Binding a flavobacterial N-acetyltransferase with a nanobody

A lysine projecting from a helix marks the site studied here on an N-acetyltransferase from Flavobacterium. In the starting nanobody (VHH), CDR1 and CDR3 gather around this lysine, while CDR2 covers a largely nonpolar patch beside it. Every structure and every effect on binding described here comes from computation rather than measurement.

Target sequence: MSTAKDTTFNVNEQQSRYELHVGEHTAIIDYIKKDDVLFMNHTEAPQALRGTGAAKKLVENALQHAANRGYKVVPNCSYVAKYITEHPEWQAVLADKTAM

Starting nanobody: QVQLVESGGGSAQPGGSLRLSCAVSGSTSSIIFVGWFRQAPGKQRELVARIFAAGGYPNYADSVKGRFTISRDNGWNTVYLQSNSLKPEDSAVYYCNVVLDTGDDMDVDNYWGQGTQVTVSS

Here is the predicted structure of the unmutated complex.
Amino acid sequence: MSTAKDTTFNVNEQQSRYELHVGEHTAIIDYIKKDDVLFMNHTEAPQALRGTGAAKKLVENALQHAANRGYKVVPNCSYVAKYITEHPEWQAVLADKTAM
Amino acid sequence: QVQLVESGGGSAQPGGSLRLSCAVSGSTSSIIFVGWFRQAPGKQRELVARIFAAGGYPNYADSVKGRFTISRDNGWNTVYLQSNSLKPEDSAVYYCNVVLDTGDDMDVDNYWGQGTQVTVSS
Repeated sequence: MSTAKDTTFNVNEQQSRYELHVGEHTAIIDYIKKDDVLFMNHTEAPQALRGTGAAKKLVENALQHAANRGYKVVPNCSYVAKYITEHPEWQAVLADKTAM
Repeated sequence: QVQLVESGGGSAQPGGSLRLSCAVSGSTSSIIFVGWFRQAPGKQRELVARIFAAGGYPNYADSVKGRFTISRDNGWNTVYLQSNSLKPEDSAVYYCNVVLDTGDDMDVDNYWGQGTQVTVSS
């Protein structure tokens, strides 16, 4: 009997990125942290994870983690920016102009 | 789906100012970013300034911070770049850029203008 694929969200502080592991595949958000501001500069997801909801789950978990830690976010990658455009409830996590 | 037309380029003396404009027409209900890039001869195109529409705040390249100001009108029909304290190093072709959310997948569409030349005397 096959088992369902494992899904694991990881905060990789050593490499400054968020990871979502789905079976053998990993989607990531790379960031640069300056003080309490995360500059989310790059998002990458393998083709195998496209259309599965993995990238959405990765971003949701990353934004929730940032909010829980009191971090603010600058969404420099198009994918995180697109997500926040589509989900305006997350605007509260955005850095103000002085953090730019 | 979107058309971009830059204007306001030209020549300036060091320390001078130019105001670039970008007329944006077409469907703008899905804008993620509006901004300005530039490309000098022999160099890669680089970001100058960009507004994240949902957040309403600008981001600037370090080389222009404090000297350039990006803005837009309320309807997103025009995007401006006020370029003050110009230096010869600012000489480049300046391109307006709009990034749209297509709504069909997780990808975005990038639109570019044809560019406007800025030349600052050395």

Residues are numbered sequentially along each chain, without an antibody numbering scheme. All mutations are in the nanobody, and each mutant is built on and compared with the current lead, initially the starting design.

The first mutant, R50S+F52M+N59S, alters CDR2. Arg50 hydrogen-bonds to the backbone of target Asn76, Phe52 rests on target Pro75, Ala81, Ile84 and Leu94, and Asn59 touches target Met100. The combination is predicted to destabilize the complex severely. No reliable binding mode emerges, perhaps because a backbone bond and a broad nonpolar contact are given up together.

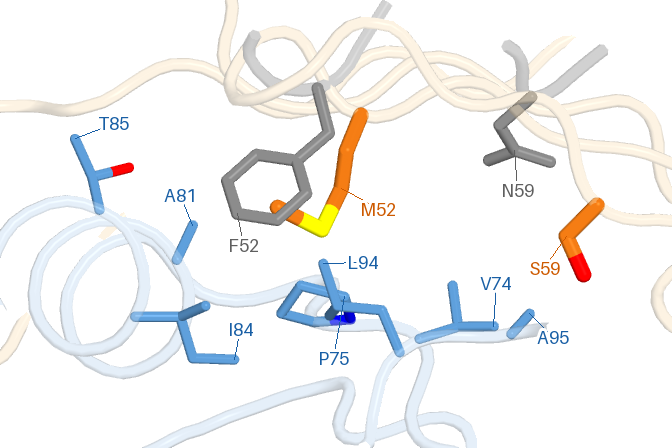
F52M and N59S near target Pro75, Ala81, Ile84 and Leu94, with old side chains gray, new ones orange and target residues blue. Dashes in these pictures mark polar contacts in a single prediction; only those that persist from model to model count as bonds in the text.

F52Y+D107N adds a hydroxyl to the same ring and neutralizes Asp107, which forms a salt bridge with target Arg50. The pair is predicted to destabilize the complex. Tyr52 hydrogen-bonds to target Ala81 and Thr85 but leaves Ile84, and the salt bridge disappears. The new polar bonds apparently do not repay these losses.

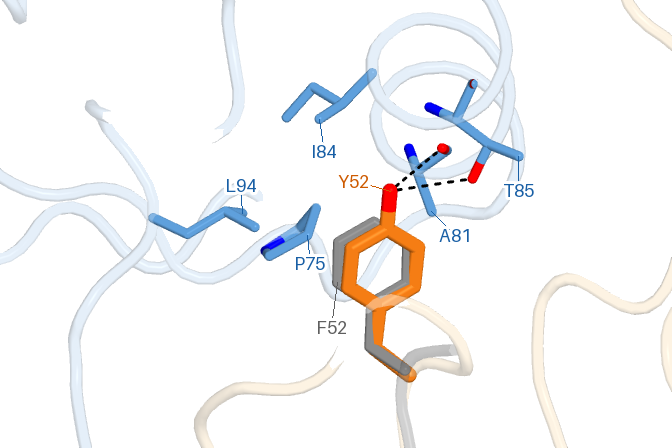
F52Y with target Pro75, Ala81, Ile84, Thr85 and Leu94.

In I32D+D101R, Ile32 lies against target Ala81 and Lys82, the helix lysine, while Asp101 pairs with Lys82 close to target Glu86. Strong destabilization is predicted, and the nanobody finds no dependable placement. Arginine might suit Glu86 but would repel Lys82, and aspartate puts charge into a nonpolar contact.

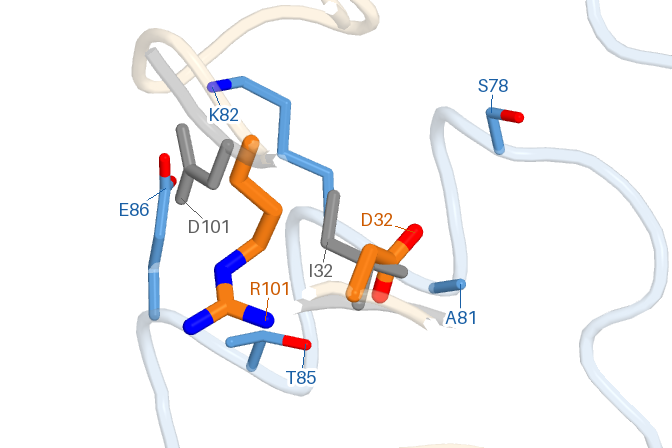
I32D and D101R laid onto the earlier pose, near target Ala81, Lys82 and Glu86.

G103K replaces a CDR3 glycine that only grazes target Lys82. It is predicted to stabilize the complex and becomes the current lead. Lys103 makes no lasting target contact, but the backbone bond to Lys82 passes from nanobody Asp105 to Thr102 and Asp104, and Asp105 reaches target Gly51. The benefit probably comes from reshaping the loop.

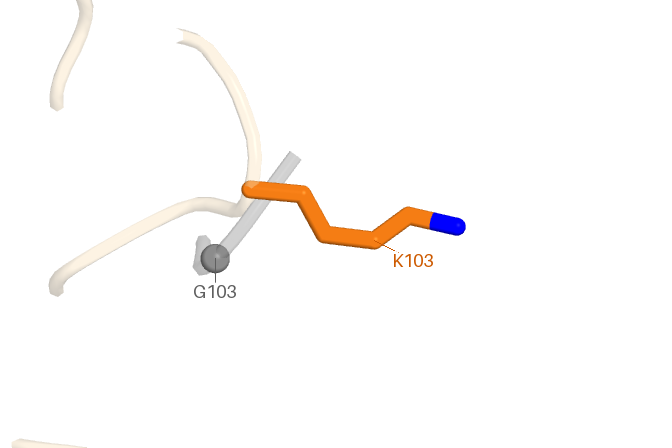
G103K, with no target residue near enough to draw.

Y57F+D105Y+M106P changes CDR2 and CDR3. Tyr57 touches target Asp96, Lys97 and Met100; Asp105 hydrogen-bonds to target Gly51 and Tyr79; and Met106 contacts target Ala45, Arg50, Ala55 and Tyr79. The model predicts a more stable complex, and all three mutations are kept. Tyr105 spreads over target Ala55, Lys56, Tyr79, Lys82 and Tyr83 and bonds to the Tyr79 backbone. Pro106 retains only Tyr79, while Phe57 trades Asp96 for Leu94. Burying a ring among aromatic and aliphatic side chains is a plausible source of the gain, although no mutation is isolated.

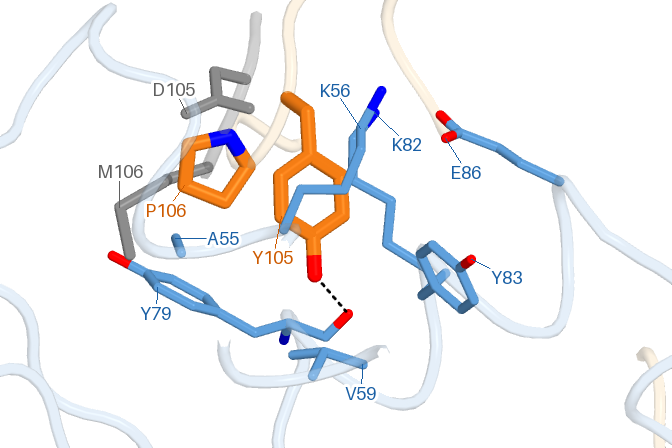
D105Y and M106P with target Ala55, Lys56, Tyr79, Lys82 and Tyr83.

P58R replaces a proline that merely brushes target Met100. This single mutation is predicted to destabilize the complex greatly, leaving no credible pose. So faint a contact does not explain the result, and the proline may instead hold CDR2 in shape.

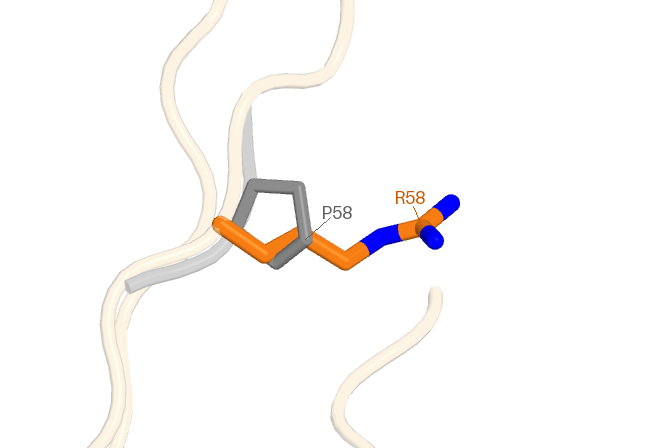
P58R laid onto the earlier pose, with no target residue close enough to show.

F33L+F52V+D104L exchanges Phe33, which sits on target Ala81, Phe52 on its nonpolar patch, and Asp104, which skims target Lys82. A large loss of stability is predicted. The model cannot place this mutant with confidence, possibly because smaller aliphatic side chains fail to fill the space of the two rings.

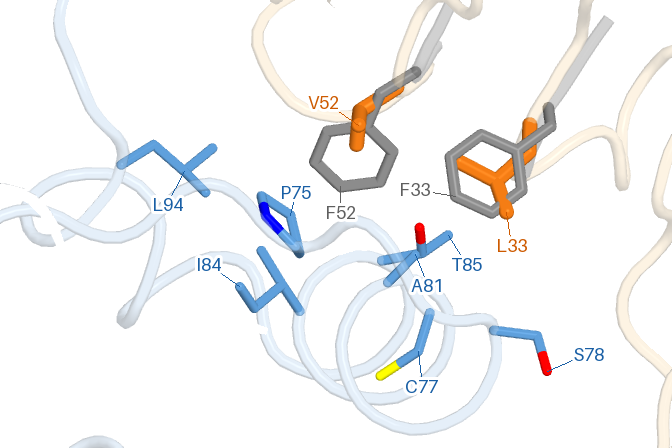
F33L and F52V near target Pro75, Ala81, Ile84 and Leu94.

A54V+G55N enlarges two small CDR2 residues: Ala54 lightly touches target Thr85 and Gln91, and Gly55 lightly touches target Leu94. The pair is predicted to destabilize the complex markedly. Val54 settles on target Ala81, Ile84 and Thr85, and Asn55 on Pro75. Nanobody Phe52 loses Ile84 and Leu94, and Phe33 loses Ala81, suggesting that in this lead the added bulk displaces both rings.

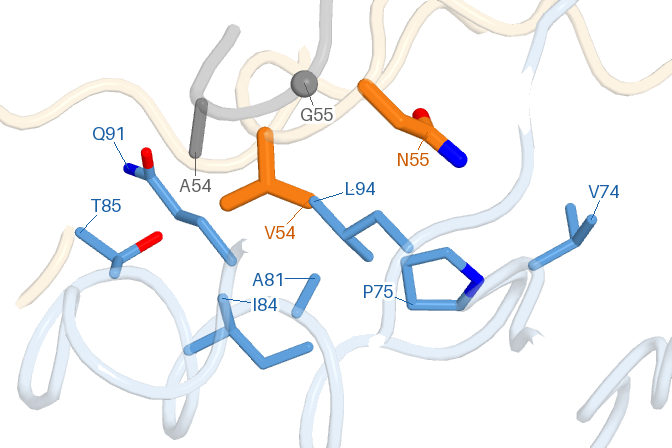
A54V and G55N with target Pro75, Ala81, Ile84, Thr85 and Leu94.

G55N alone replaces just the glycine beside target Leu94. Again the predicted destabilization is severe, and here no trustworthy pose results. The asparagine thus suffices to disrupt this lead, perhaps because the loop as arranged cannot accommodate it.

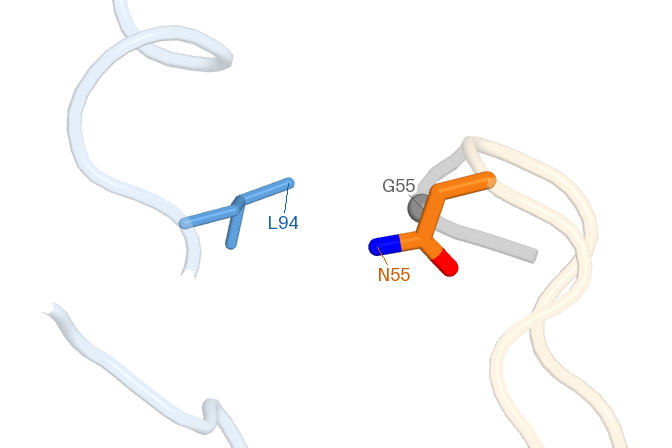
G55N laid onto the earlier pose, next to target Leu94.

V34L+G56D+V99I changes three residues with no persistent target contact. Together they are predicted to stabilize the complex, and the mutant becomes the current lead. Asp56 forms a hydrogen bond through its backbone to target Lys97, whose charge it also complements. Leu34 and Ile99 stay clear of the target and may adjust the nanobody's own packing, so the credit cannot be divided.

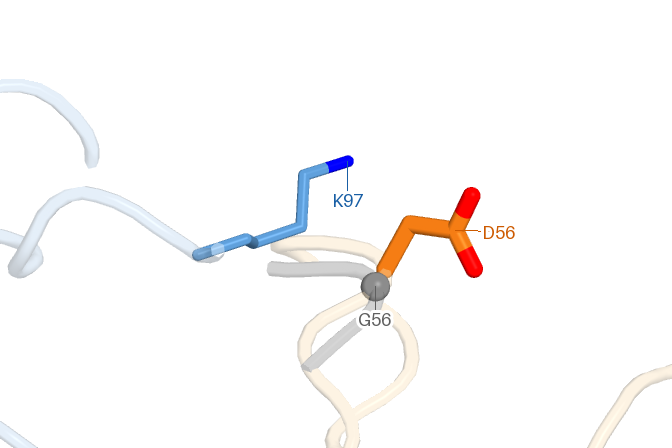
G56D beside target Lys97.

In F33I+A54S+P58Y, Phe33 contacts target Ala81, the Ala54 backbone bonds to target Gln91, and Pro58 now leans on target Lys97. The complex is predicted to be far less stable, and no convincing arrangement is found. Loss of the ring or of the proline could be responsible, as each was also missing from an earlier disrupted mutant.

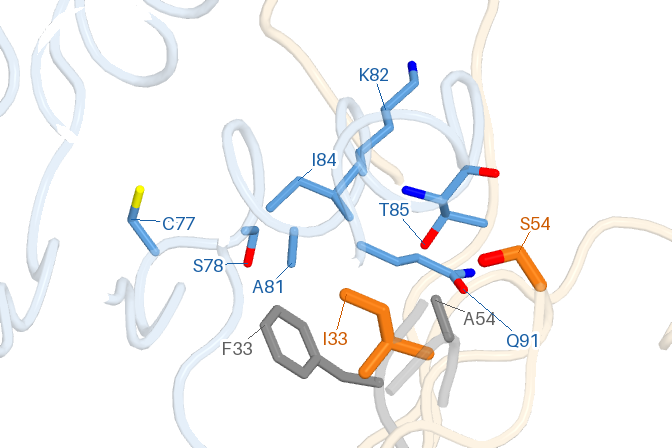
F33I and A54S near target Ala81, Thr85 and Gln91.

Y105N+P106N replaces the tyrosine that spans the target surface from Ala55 to Tyr83, and the proline resting on target Tyr79. Heavy destabilization of the complex is predicted. Both asparagines make only glancing contacts, presumably being too small and polar to cover this surface.

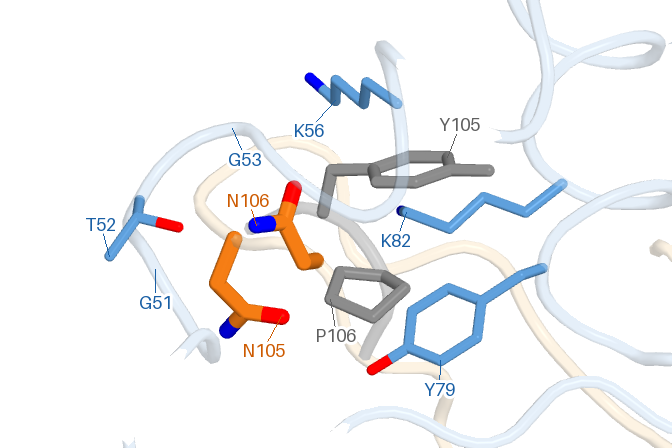
Y105N and P106N near target Gly51, Tyr79 and Lys82, with the old binder laid onto the new pose.

A54H+Y105E+P106M alters the same two CDR3 residues along with Ala54, the partner of target Gln91. It is predicted to destabilize the complex substantially. His54 moves to target Thr85, Glu105 bonds to the backbone of target Gly51 and Gly53, and Met106 touches target Ala55 and Tyr79. Nanobody Asp56 also approaches the like-charged target Asp96. Hydrogen bonds to the glycine loop seem a poor substitute for the tyrosine's packing.

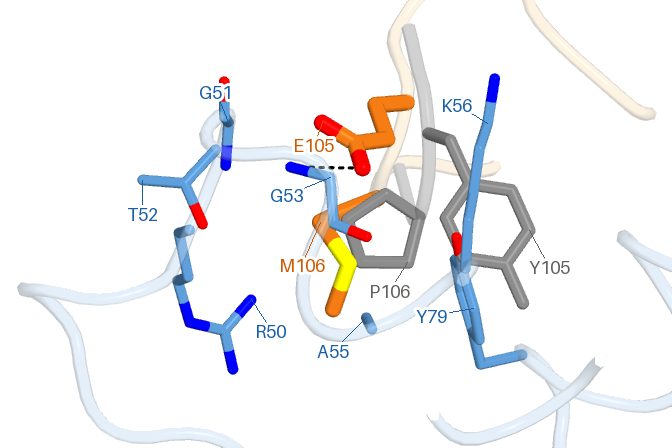
Y105E and P106M with target Gly51, Gly53, Ala55 and Tyr79.

G55S+Y105R replaces Gly55, at the edge of target Leu94 and Lys97, and the broadly packed Tyr105. The predicted result is a much less stable complex. Ser55 rests on Leu94, but Arg105 makes only a backbone bond to target Lys82, and nanobody Pro106 leaves Tyr79. A positive side chain is probably ill suited to a surface flanked by target Lys56 and Lys82.

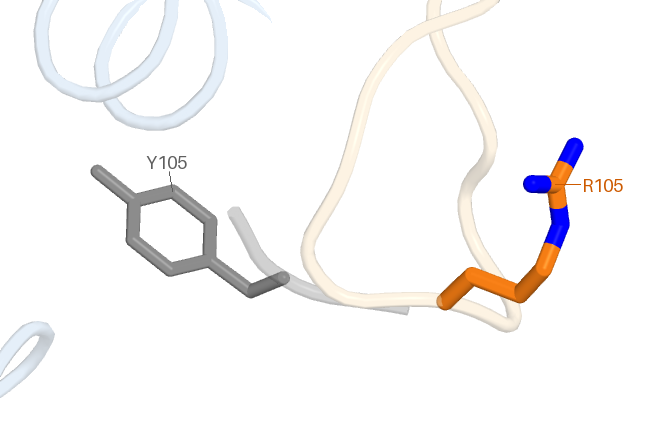
Y105R with the old binder laid onto the new pose and no target residue within drawing range.

F33W+F57V+Y105P changes three aromatic residues: Phe33 on target Ala81, Phe57 on target Val74, Ala95, Lys97 and Met100, and Tyr105 against target Tyr79 and its neighbors. This is predicted to destabilize the complex profoundly, with no well-defined pose. Two rings are removed and another enlarged, so several contacts probably suffer at once.

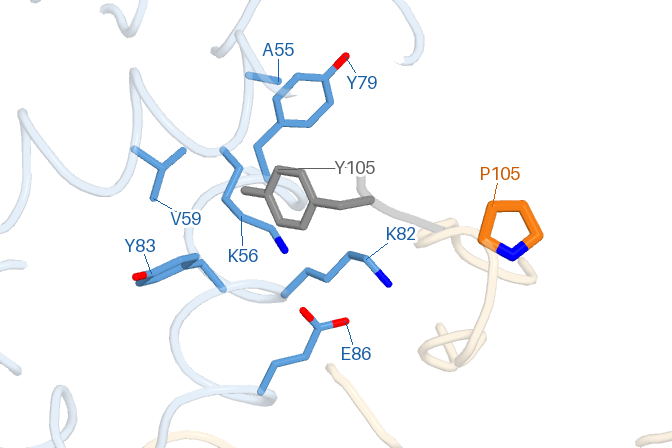
Y105P laid onto the earlier pose, among target Ala55, Lys56, Tyr79, Lys82 and Tyr83.

A54V+G55N returns on the current lead, where Ala54 bonds to target Gln91 and Gly55 grazes target Leu94 and Lys97. This time the pair is predicted to stabilize the complex, and it is carried forward. Val54 packs against Gln91, while Asn55 lies on Leu94 and bonds to the backbone of target Ala95. Nanobody Phe33 extends to target Asn76, Cys77 and Ser78, although Asp56 loses its bond to Lys97. Only V34L+G56D+V99I separates this background from the earlier one, so those mutations presumably let CDR2 accept the larger residues.

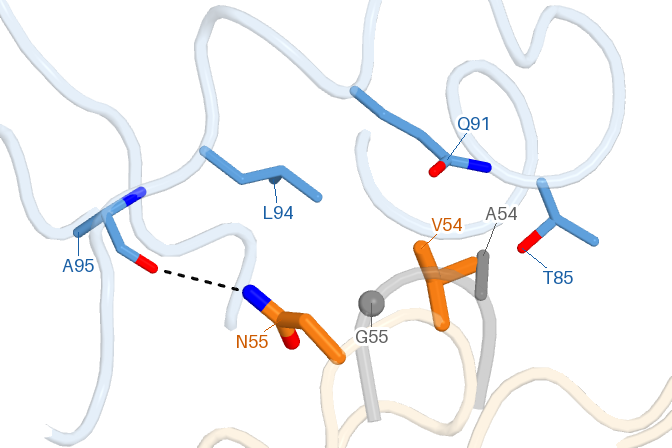
A54V and G55N with target Thr85, Gln91, Leu94 and Ala95.

T102N replaces a threonine whose backbone bonds to target Lys82. Predicted stability is essentially unchanged, and the current lead is retained. Asn102 has no steady contact, but the backbone of nanobody Lys103 takes over the bond, which likely compensates.

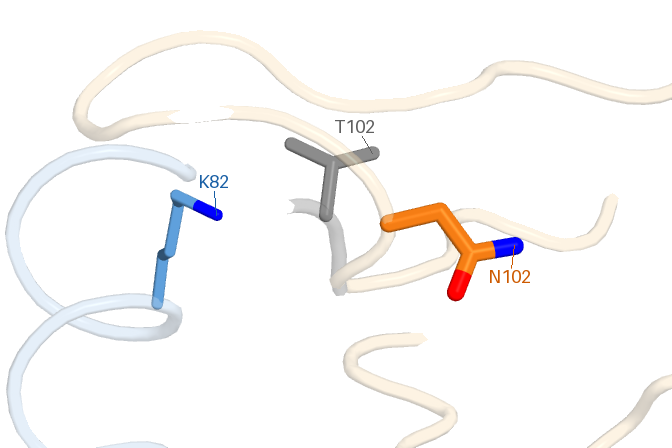
T102N beside target Lys82.

F33Y+F57Y+T102L alters that threonine and adds hydroxyls to two rings. Phe33 covers target Asn76, Cys77, Ser78 and Ala81, and Phe57 covers target Phe39, Val74, Ala95, Asp96, Lys97 and Met100. The mutant is predicted to destabilize the complex sharply. Tyr33 bonds to the target backbone from Pro75 to Cys77, Tyr57 loses Phe39, and Leu102 packs on target Tyr79 and Lys82 without the backbone bond. Nanobody Ile32, Asn59 and Asp101 each shed a contact, suggesting that the interface shifts to admit the new groups.

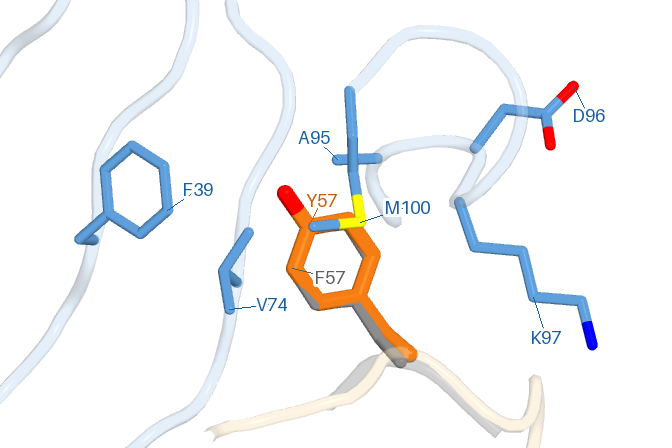
F57Y with target Phe39, Val74, Ala95, Asp96, Lys97 and Met100.

The best design overall carries V34L+A54V+G55N+G56D+Y57F+V99I+G103K+D105Y+M106P. Its interface is modelled with confidence, and it is predicted to form a far more stable complex than the starting nanobody.

Final nanobody: QVQLVESGGGSAQPGGSLRLSCAVSGSTSSIIFLGWFRQAPGKQRELVARIFAVNDFPNYADSVKGRFTISRDNGWNTVYLQSNSLKPEDSAVYYCNVILDTKDYPDVDNYWGQGTQVTVSS

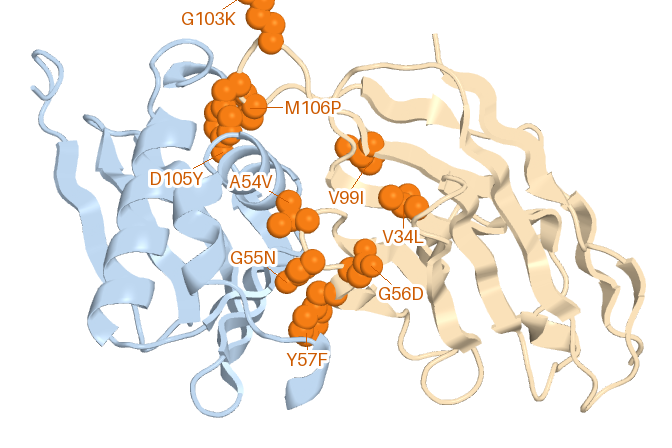
The final complex, with the target pale blue, the nanobody pale orange and side chains that differ from the start as orange spheres.

For this target, the predictions favor a binder that covers the site with aromatic rings: Phe33 over target Asn76 to Ala81, Phe52 on target Pro75, Ala81, Ile84 and Leu94, Phe57 against target Phe39, Val74 and Met100, and Tyr105 among target Lys56, Tyr79, Lys82 and Tyr83. Target Lys82 is best met by nonpolar Ile32, acidic Asp101 and the CDR3 backbone, while nanobody Arg50 bonds to the backbone of target Asn76. Valine at 54 and asparagine at 55 are favored together, but only with Leu34, Asp56 and Ile99 in place.

The predictions disfavor replacing Pro58, shrinking the rings, adding hydroxyls to the phenylalanines, and putting positive charge at 101 or 105. Apart from Pro58, these cautions rest on combined mutations. Across them, new hydrogen bonds do not appear to make up for lost packing.